Student: How can a nanobody grip a mostly helical surface where greasy side chains lie between charges of both signs? The target is the sulfurtransferase TusA from Gammaproteobacteria.

Target sequence: MPDRILDASGLHCPMPLLKTKLELNGMSPGQELEVIATDAGSARDIPAFLKLSSHELMSSSEADGCYHFVIRCGQR

Starting nanobody: QVQLVETGGGLVQPGGSLRLSCTASGFTFPPIYMTWYRQAPGKQRELVAVIRVSDDSTNYTDSVRGRFTISRDNTKNMVYLQMNSLKPEDTAVYYCNVLIDDSWGQGTQVTVSS

Structure prediction before any mutation:
Amino acid sequence: MPDRILDASGLHCPMPLLKTKLELNGMSPGQELEVIATDAGSARDIPAFLKLSSHELMSSSEADGCYHFVIRCGQR
Amino acid sequence: QVQLVETGGGLVQPGGSLRLSCTASGFTFPPIYMTWYRQAPGKQRELVAVIRVSDDSTNYTDSVRGRFTISRDNTKNMVYLQMNSLKPEDTAVYYCNVLIDDSWGQGTQVTVSS
């Protein structure tokens, strides 16, 4: 089970990424966040952000326009 | 050290227009989004407009849709906010931001007075 779940379904740019960033800022390193998004453009932005950060993308999947990410919070 | 400098604010009558500019520098990475926020006295900072750097697509909070236009210089990290049909409720300090960094500039005051 992830430590937190962020349901960003139905939200449009920039809200899925912004909420992901804000959730991770409130988490401790090693904790896991699951993110659910439905906006295809925003779903591409989340992995792009993670590549520029200390956070780690643990898994990524897509089914029926629903995008799931599991992210491990990194060091600041 | 991200540095953000907002300019273009001022005092304007209802129905007037202003154009805000933001120069953003000091990035370690290219930004994904460039945004405008505003904060009225005694209220929390709220998102106003966003532009996605990769394709220049835009979004706005409902209260400004159709009146405000965000744009950017594609070759520089500059972002603009054209504000038309200004209302007293638009009175706030306006801030630009990039979502990769939590740095904020001083902002620029916009006052719409009847």
């Amino acid at each position: 089970m992830p430590d937190r779940i962020l349901d960003a379904s139905g939200l449009h740019c920039p809200m899925p990424l912004l909420k992901t960033k804000l959730e991770l800022n409130g988490m401790s390193p090693g904790q896991e966040l699951e993110v659910i998004a439905t906006d295809a453009g925003s779903a591409r932005d989340i992995p792009a952000f993670l590549k520029l950060s200390s956070h780690e993308l643990m898994s990524s999947s897509e089914a029926d326009g629903c995008y799931h990410f599991v992210i491990r919070c990194g060091q600041r | 050290q991200v540095q953000l400098v907002e300019t273009g604010g001022g005092l304007v009558q209802p129905g007037g227009s202003l154009r805000l500019s933001c120069t953003a520098s000091g990035f370690t990475f290219p930004p994904i989004y460039m945004t405008w926020y505003r904060q009225a006295p005694g209220k929390q900072r709220e998102l106003v407009a966003v532009i996605r750097v990769s394709d220049d697509s835009t979004n706005y909070t409902d209260s400004v849709r159709g009146r405000f236009t965000i744009s950017r210089d594609n070759t520089k990290n500059m972002v603009y906010l054209q504000m038309n049909s200004l209302k007293p409720e638009d009175t706030a300090v306006y801030y630009c931001n990039v979502l990769i960094d939590d740095s904020w500039g001083q902002g620029t005051q916009v006052t719409v007075s009847s």

Tutor: It has to cover the nonpolar patches without leaving buried charges unpaired. All structures and binding effects here are computed predictions, not measurements. Every change is in the binder, and numbering is sequential along each chain rather than by an antibody scheme.

Student: Does the variant with Phe29Gly, Ile32Leu, Asp56Gly and Leu99Asp gain or lose affinity against the starting design?

Tutor: It is predicted to lose affinity, and has no reliable pose. Originally, Phe29 rests on target Leu52, Ile32 on target Leu17, Asp45, Ala48 and Phe49, and Leu99 on target Leu18; Asp56 has no steady partner. Removing a ring and putting charge beside a leucine could both hurt.

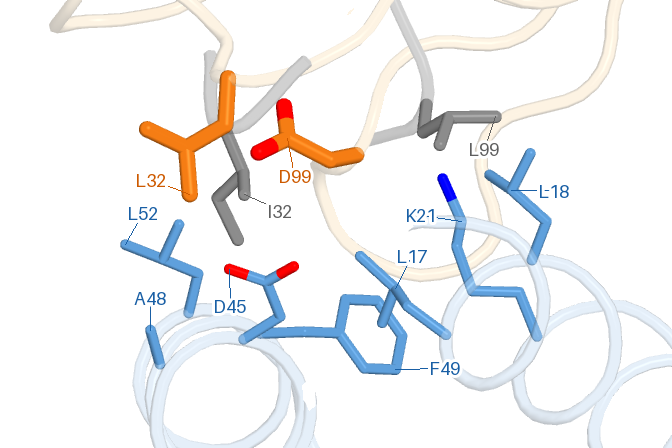
Leu99Asp and Ile32Leu near target Leu17, Leu18 and Phe49, with old side chains gray, new ones orange and target residues blue. Here and below, any dashes link polar atoms that lie close in one sampled model; the text counts only contacts that most of the models share.

Student: Do Ile32Thr, Tyr33Phe and Arg52Gly make the association less stable?

Tutor: Yes, much less stable in the prediction, with no trustworthy placement. Target Asp45 normally takes a hydrogen bond from Tyr33 in CDR1 and a salt bridge from Arg52 in CDR2. Phenylalanine and glycine can supply neither, which may explain the loss, though threonine also makes position 32 more polar.

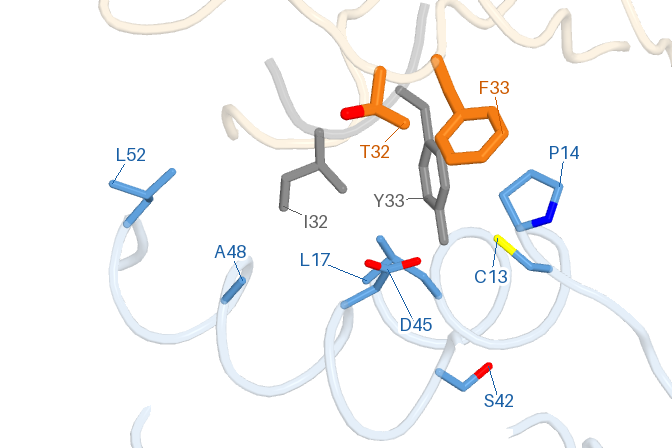
Tyr33Phe and Ile32Thr near target Pro14, Leu17 and Asp45.

Student: What's the verdict on Phe29Met, Tyr33Asp and Val50Ile?

Tutor: Unfavorable: far weaker predicted binding, and an unresolved pose. Tyr33 covers target Cys13, Pro14 and Leu17, while Val50 also touches Pro14. I suspect the aspartate, which removes the ring and brings negative charge toward target Asp45, but the changes aren't separated.

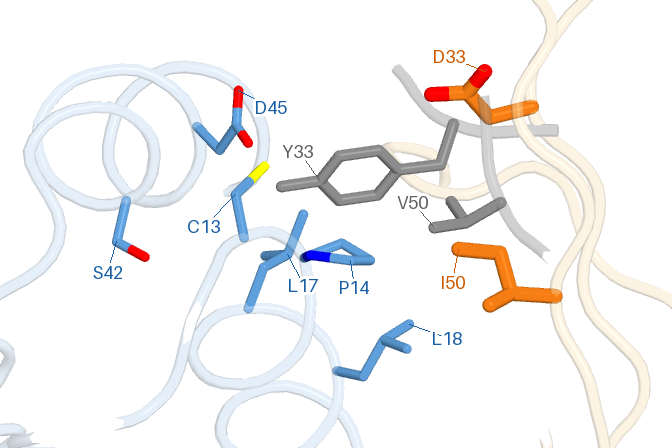
Tyr33Asp and Val50Ile near target Cys13, Pro14 and Asp45.

Student: Tell me whether Phe29Ser, Ile32Leu and Ile100Glu gain or lose affinity.

Tutor: They lose predicted affinity, leaving the placement uncertain. Phe29 lies against target Leu52, and Ile100 in CDR3 grazes that leucine and target Lys21. Polar replacements may suit the leucine poorly, and Leu32 may fit differently from isoleucine.

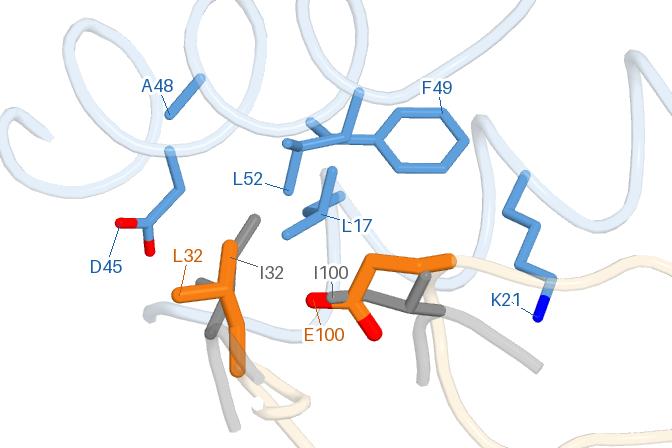
Ile32Leu and Ile100Glu near target Lys21, Phe49 and Leu52.

Student: Which way does affinity move with Tyr33Thr alone?

Tutor: Downward, by prediction, with no dependable pose. Threonine keeps a hydroxyl but is probably too short to reach target Asp45 or cover target Pro14 and Leu17 as the ring does.

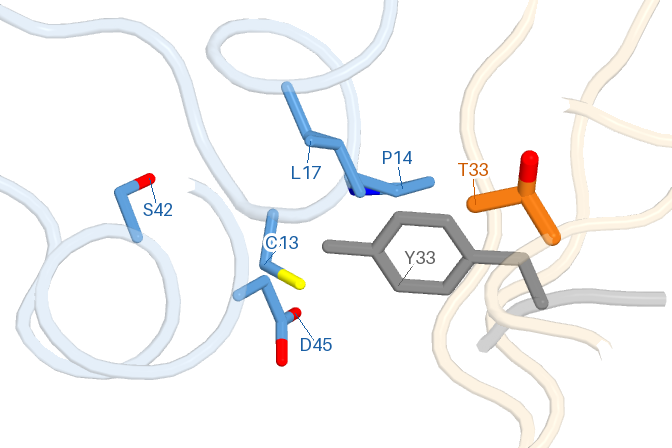
Tyr33Thr near target Pro14, Leu17 and Asp45.

Student: Does the variant with Asn59Arg, Asp101Trp and Asp102Leu retain less affinity than the best design so far?

Tutor: Yes, it is expected to retain far less, and its docking is unclear. Asn59 hydrogen-bonds to the backbone of target Cys13, Asp101 brushes target Lys21, and Asp102 forms a salt bridge with that lysine. Offering Lys21 only bulky nonpolar neighbors may be costly, as may the arginine.

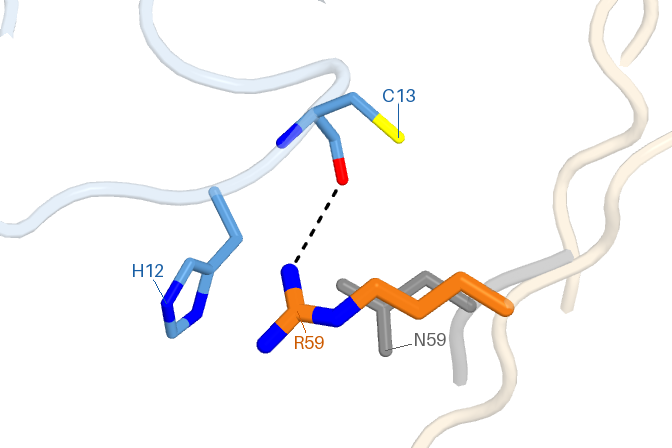
Asn59Arg near target His12 and Cys13.

Student: Do Phe29Val, Pro30Leu and Tyr33His gain or lose affinity against the best design so far?

Tutor: They lose a great deal of predicted affinity, and no convincing pose emerges. Pro30 only skims target Leu52, beside Phe29, but may shape CDR1. Histidine is shorter and more polar than Tyr33, so it may serve target Leu17 and Asp45 less well.

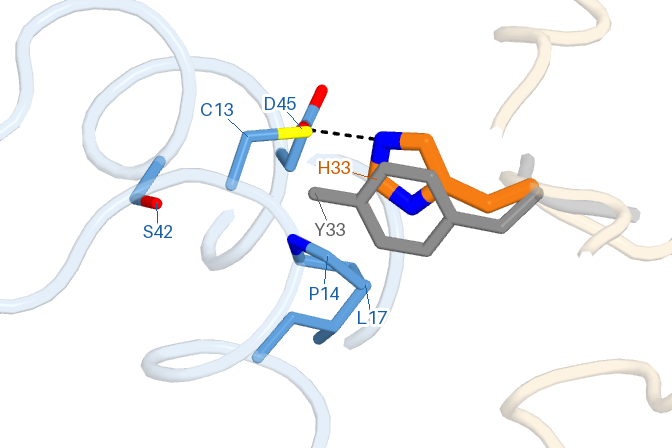
Tyr33His near target Pro14, Leu17 and Asp45.

Student: Does Arg52Tyr make the association less stable?

Tutor: Yes, the modelled association is less stable and its geometry uncertain. Arg52 pairs with target Asp45 and hydrogen-bonds to the backbone of target Gly41. Tyrosine would ease any repulsion from nearby target Arg44, but the salt bridge seems worth more.

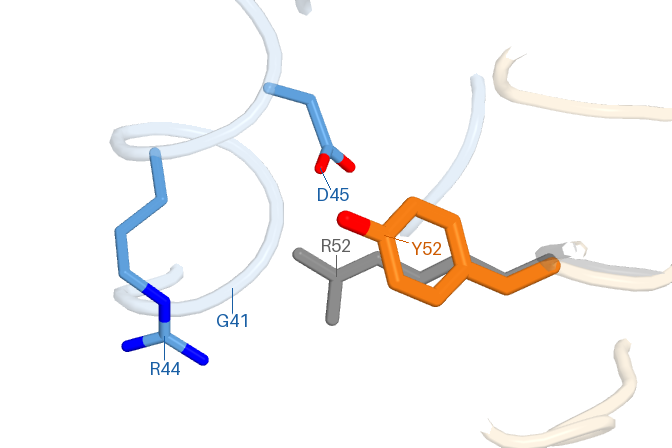
Arg52Tyr, laid onto the earlier design's pose, near target Gly41, Arg44 and Asp45.

Student: What's the verdict on Ile32Trp, Asp101Tyr and Asp102Tyr?

Tutor: Unfavorable: weaker computed binding, without a settled pose. Tryptophan may crowd the space Ile32 fills between target Leu17, Ala48 and Phe49, and the tyrosines cannot form a salt bridge with target Lys21.

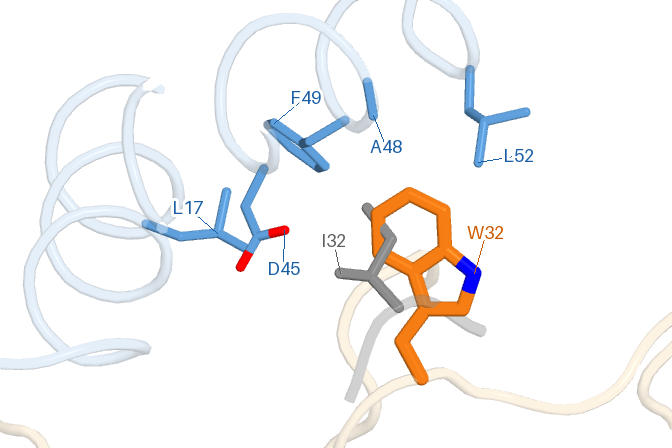
Ile32Trp near target Leu17, Ala48 and Phe49.

Student: Tell me whether Ile32His by itself gains or loses affinity.

Tutor: It is predicted to lose affinity, and cannot be placed with confidence. Ile32's target neighbors are largely nonpolar apart from Asp45, so a flat, polar ring probably fits worse than a branched hydrocarbon.

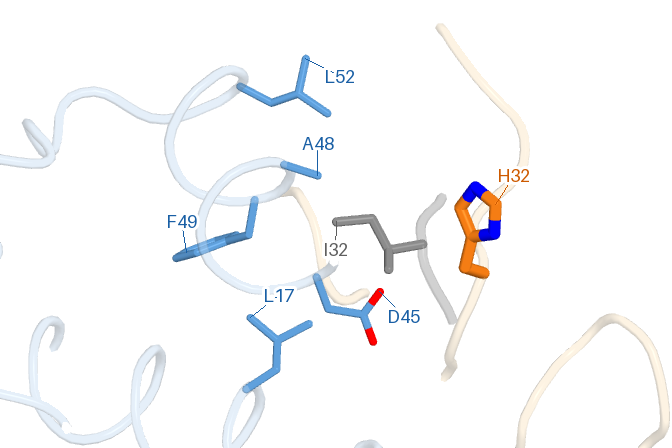
Ile32His near target Leu17, Asp45 and Phe49.

Student: Which way does affinity move with Asp101Glu?

Tutor: Predicted affinity stays about where it is. Either acid makes only glancing contact with target Lys21, so the extra length apparently adds little. The starting design remains the best so far.

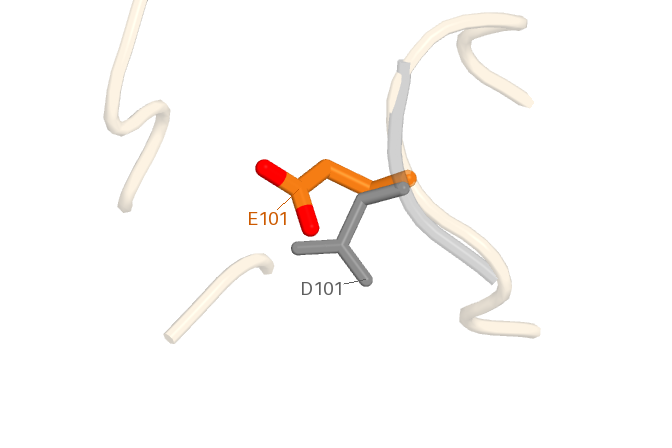
Asp101Glu, with no target residue close enough to be drawn.

Student: Does the variant with Phe29Ser, Asp55Gly, Leu99Val and Ile100Asp retain less affinity?

Tutor: Yes, less is predicted, and the pose is doubtful. Asp55 has no steady target contact, while Leu99 touches target Leu18. Serine and aspartate replace two nonpolar side chains near target Leu52, a plausible cause, though none of the changes is isolated.

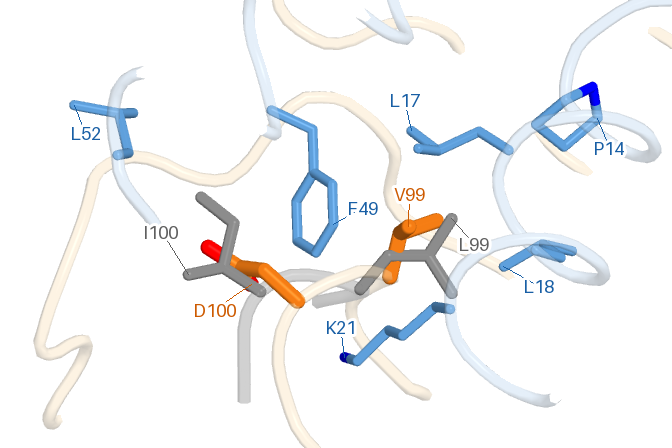
Leu99Val and Ile100Asp near target Leu18, Lys21 and Leu52.

Student: Do Phe29Val, Asn59Trp and Leu99Val gain or lose affinity against the best design so far?

Tutor: They gain predicted affinity, and all three carry forward. Val29 still meets target Leu52. Trp59 trades the hydrogen bond to target Cys13 for packing on target Pro14, which framework Leu47 no longer touches. Val99 keeps its backbone hydrogen bond to target Lys21 but leaves target Leu18, which Tyr33 now reaches.

Aromatic rings pack well on proline, so Trp59 may help, but the credit is shared. Both valines also appear in earlier losing variants, so a failed combination doesn't condemn each member.

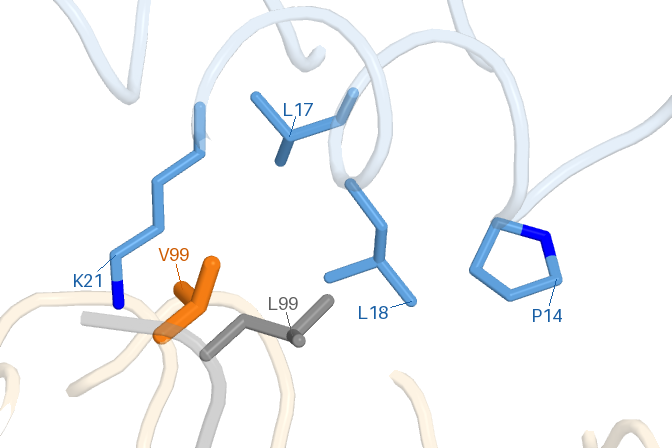
Leu99Val near target Leu17, Leu18 and Lys21.

Student: Does adding Val50Met make the association less stable?

Tutor: No, it becomes much more stable in the prediction, making this the best design so far. Met50 in CDR2 lies against target Pro14, as valine does, and Val99 gains contact with target Leu18. Meanwhile Ile32 loses contact with target Asp45, and Arg52 its hydrogen bond to target Gly41. A longer, flexible side chain may fit better here, but the contacts don't explain so large a gain.

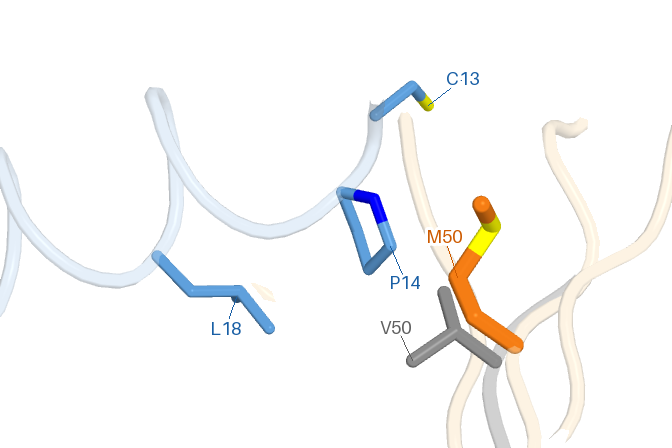
Val50Met near target Cys13, Pro14 and Leu18.

Student: What's the verdict on Val29Met, Met50Val, Asp101Asn and Asp102Asn?

Tutor: Favorable: stronger predicted binding, so all four carry forward. Met29 stays on target Leu52 and Val50 on target Pro14. Asn101 keeps a backbone hydrogen bond that Asp101 now makes to target Lys21. Asn102 hydrogen-bonds to that lysine, replacing a salt bridge to it and a hydrogen bond to target Asn25.

Ile32 regains target Asp45, Arg52 regains its bond to target Gly41, and Ile100 settles onto target Leu52, while Val99 leaves target Leu18. Neutral amides may be cheaper to bury than acids. The return to Val50 isn't isolated, so it may help or simply be outweighed.

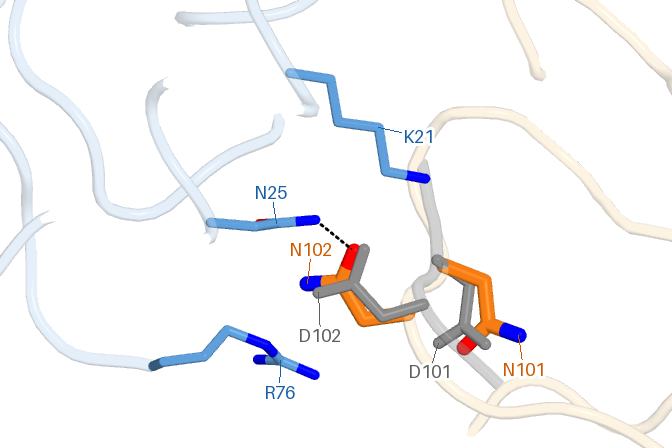
Asp102Asn and Asp101Asn near target Lys21, Asn25 and Arg76.

Student: Tell me whether Pro30Met, Arg52Tyr, Trp59Phe and Asn102Tyr gain or lose affinity.

Tutor: They lose heavily in predicted affinity, with no credible pose. Tyr52 again removes the charge that pairs with target Asp45. Phenylalanine offers less surface than Trp59 spreads over target Pro14 and Met15, Tyr102 may miss target Lys21, and replacing Pro30 could loosen CDR1.

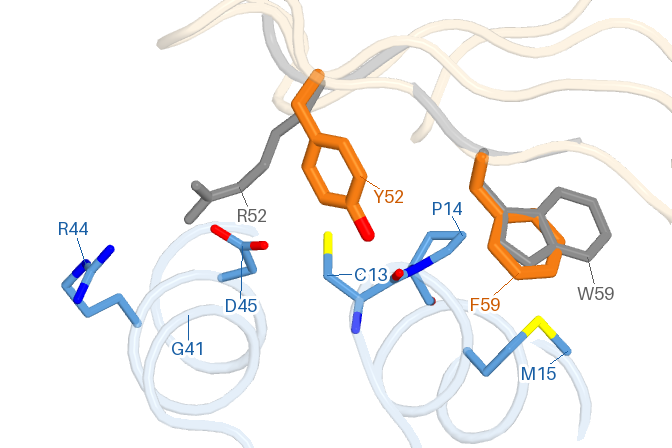
Arg52Tyr and Trp59Phe, laid onto the earlier design's pose, near target Pro14, Met15 and Asp45.

Student: Which design comes out best?

Tutor: The one differing from the start by Phe29Met, Asn59Trp, Leu99Val, Asp101Asn and Asp102Asn. It is predicted to bind far better, with a confidently modelled interface.

Final sequence: QVQLVETGGGLVQPGGSLRLSCTASGFTMPPIYMTWYRQAPGKQRELVAVIRVSDDSTWYTDSVRGRFTISRDNTKNMVYLQMNSLKPEDTAVYYCNVVINNSWGQGTQVTVSS

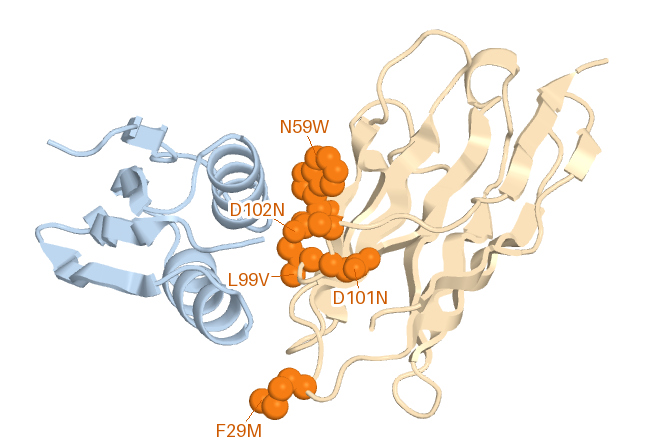
The final complex, with the target pale blue, the binder pale orange and side chains differing from the start as orange spheres.

Student: So what does this target want from a binder?

Tutor: The predictions favor keeping Ile32, Tyr33 and Arg52, since each single replacement tried weakens modelled binding. Ile32 supplies compact nonpolar packing on target Ala48 and Phe49. Tyr33 covers target Pro14, Leu17 and Leu18, and joins Arg52 in satisfying target Asp45.

Around that core, they favor valine or methionine at binder position 50 and tryptophan at 59 over target Pro14, nonpolar residues at 29 and 100 against target Leu52, and a compact aliphatic residue at 99. Target Lys21 takes backbone hydrogen bonds from CDR3 and a small polar partner at 102, which need not be charged. Apart from Met50, these preferences rest on combined changes.

The predictions argue against shortening Tyr33, removing Arg52's charge or making position 32 polar. More tentatively, they discourage polar residues facing the target's leucines and bulky replacements at binder positions 101 and 102.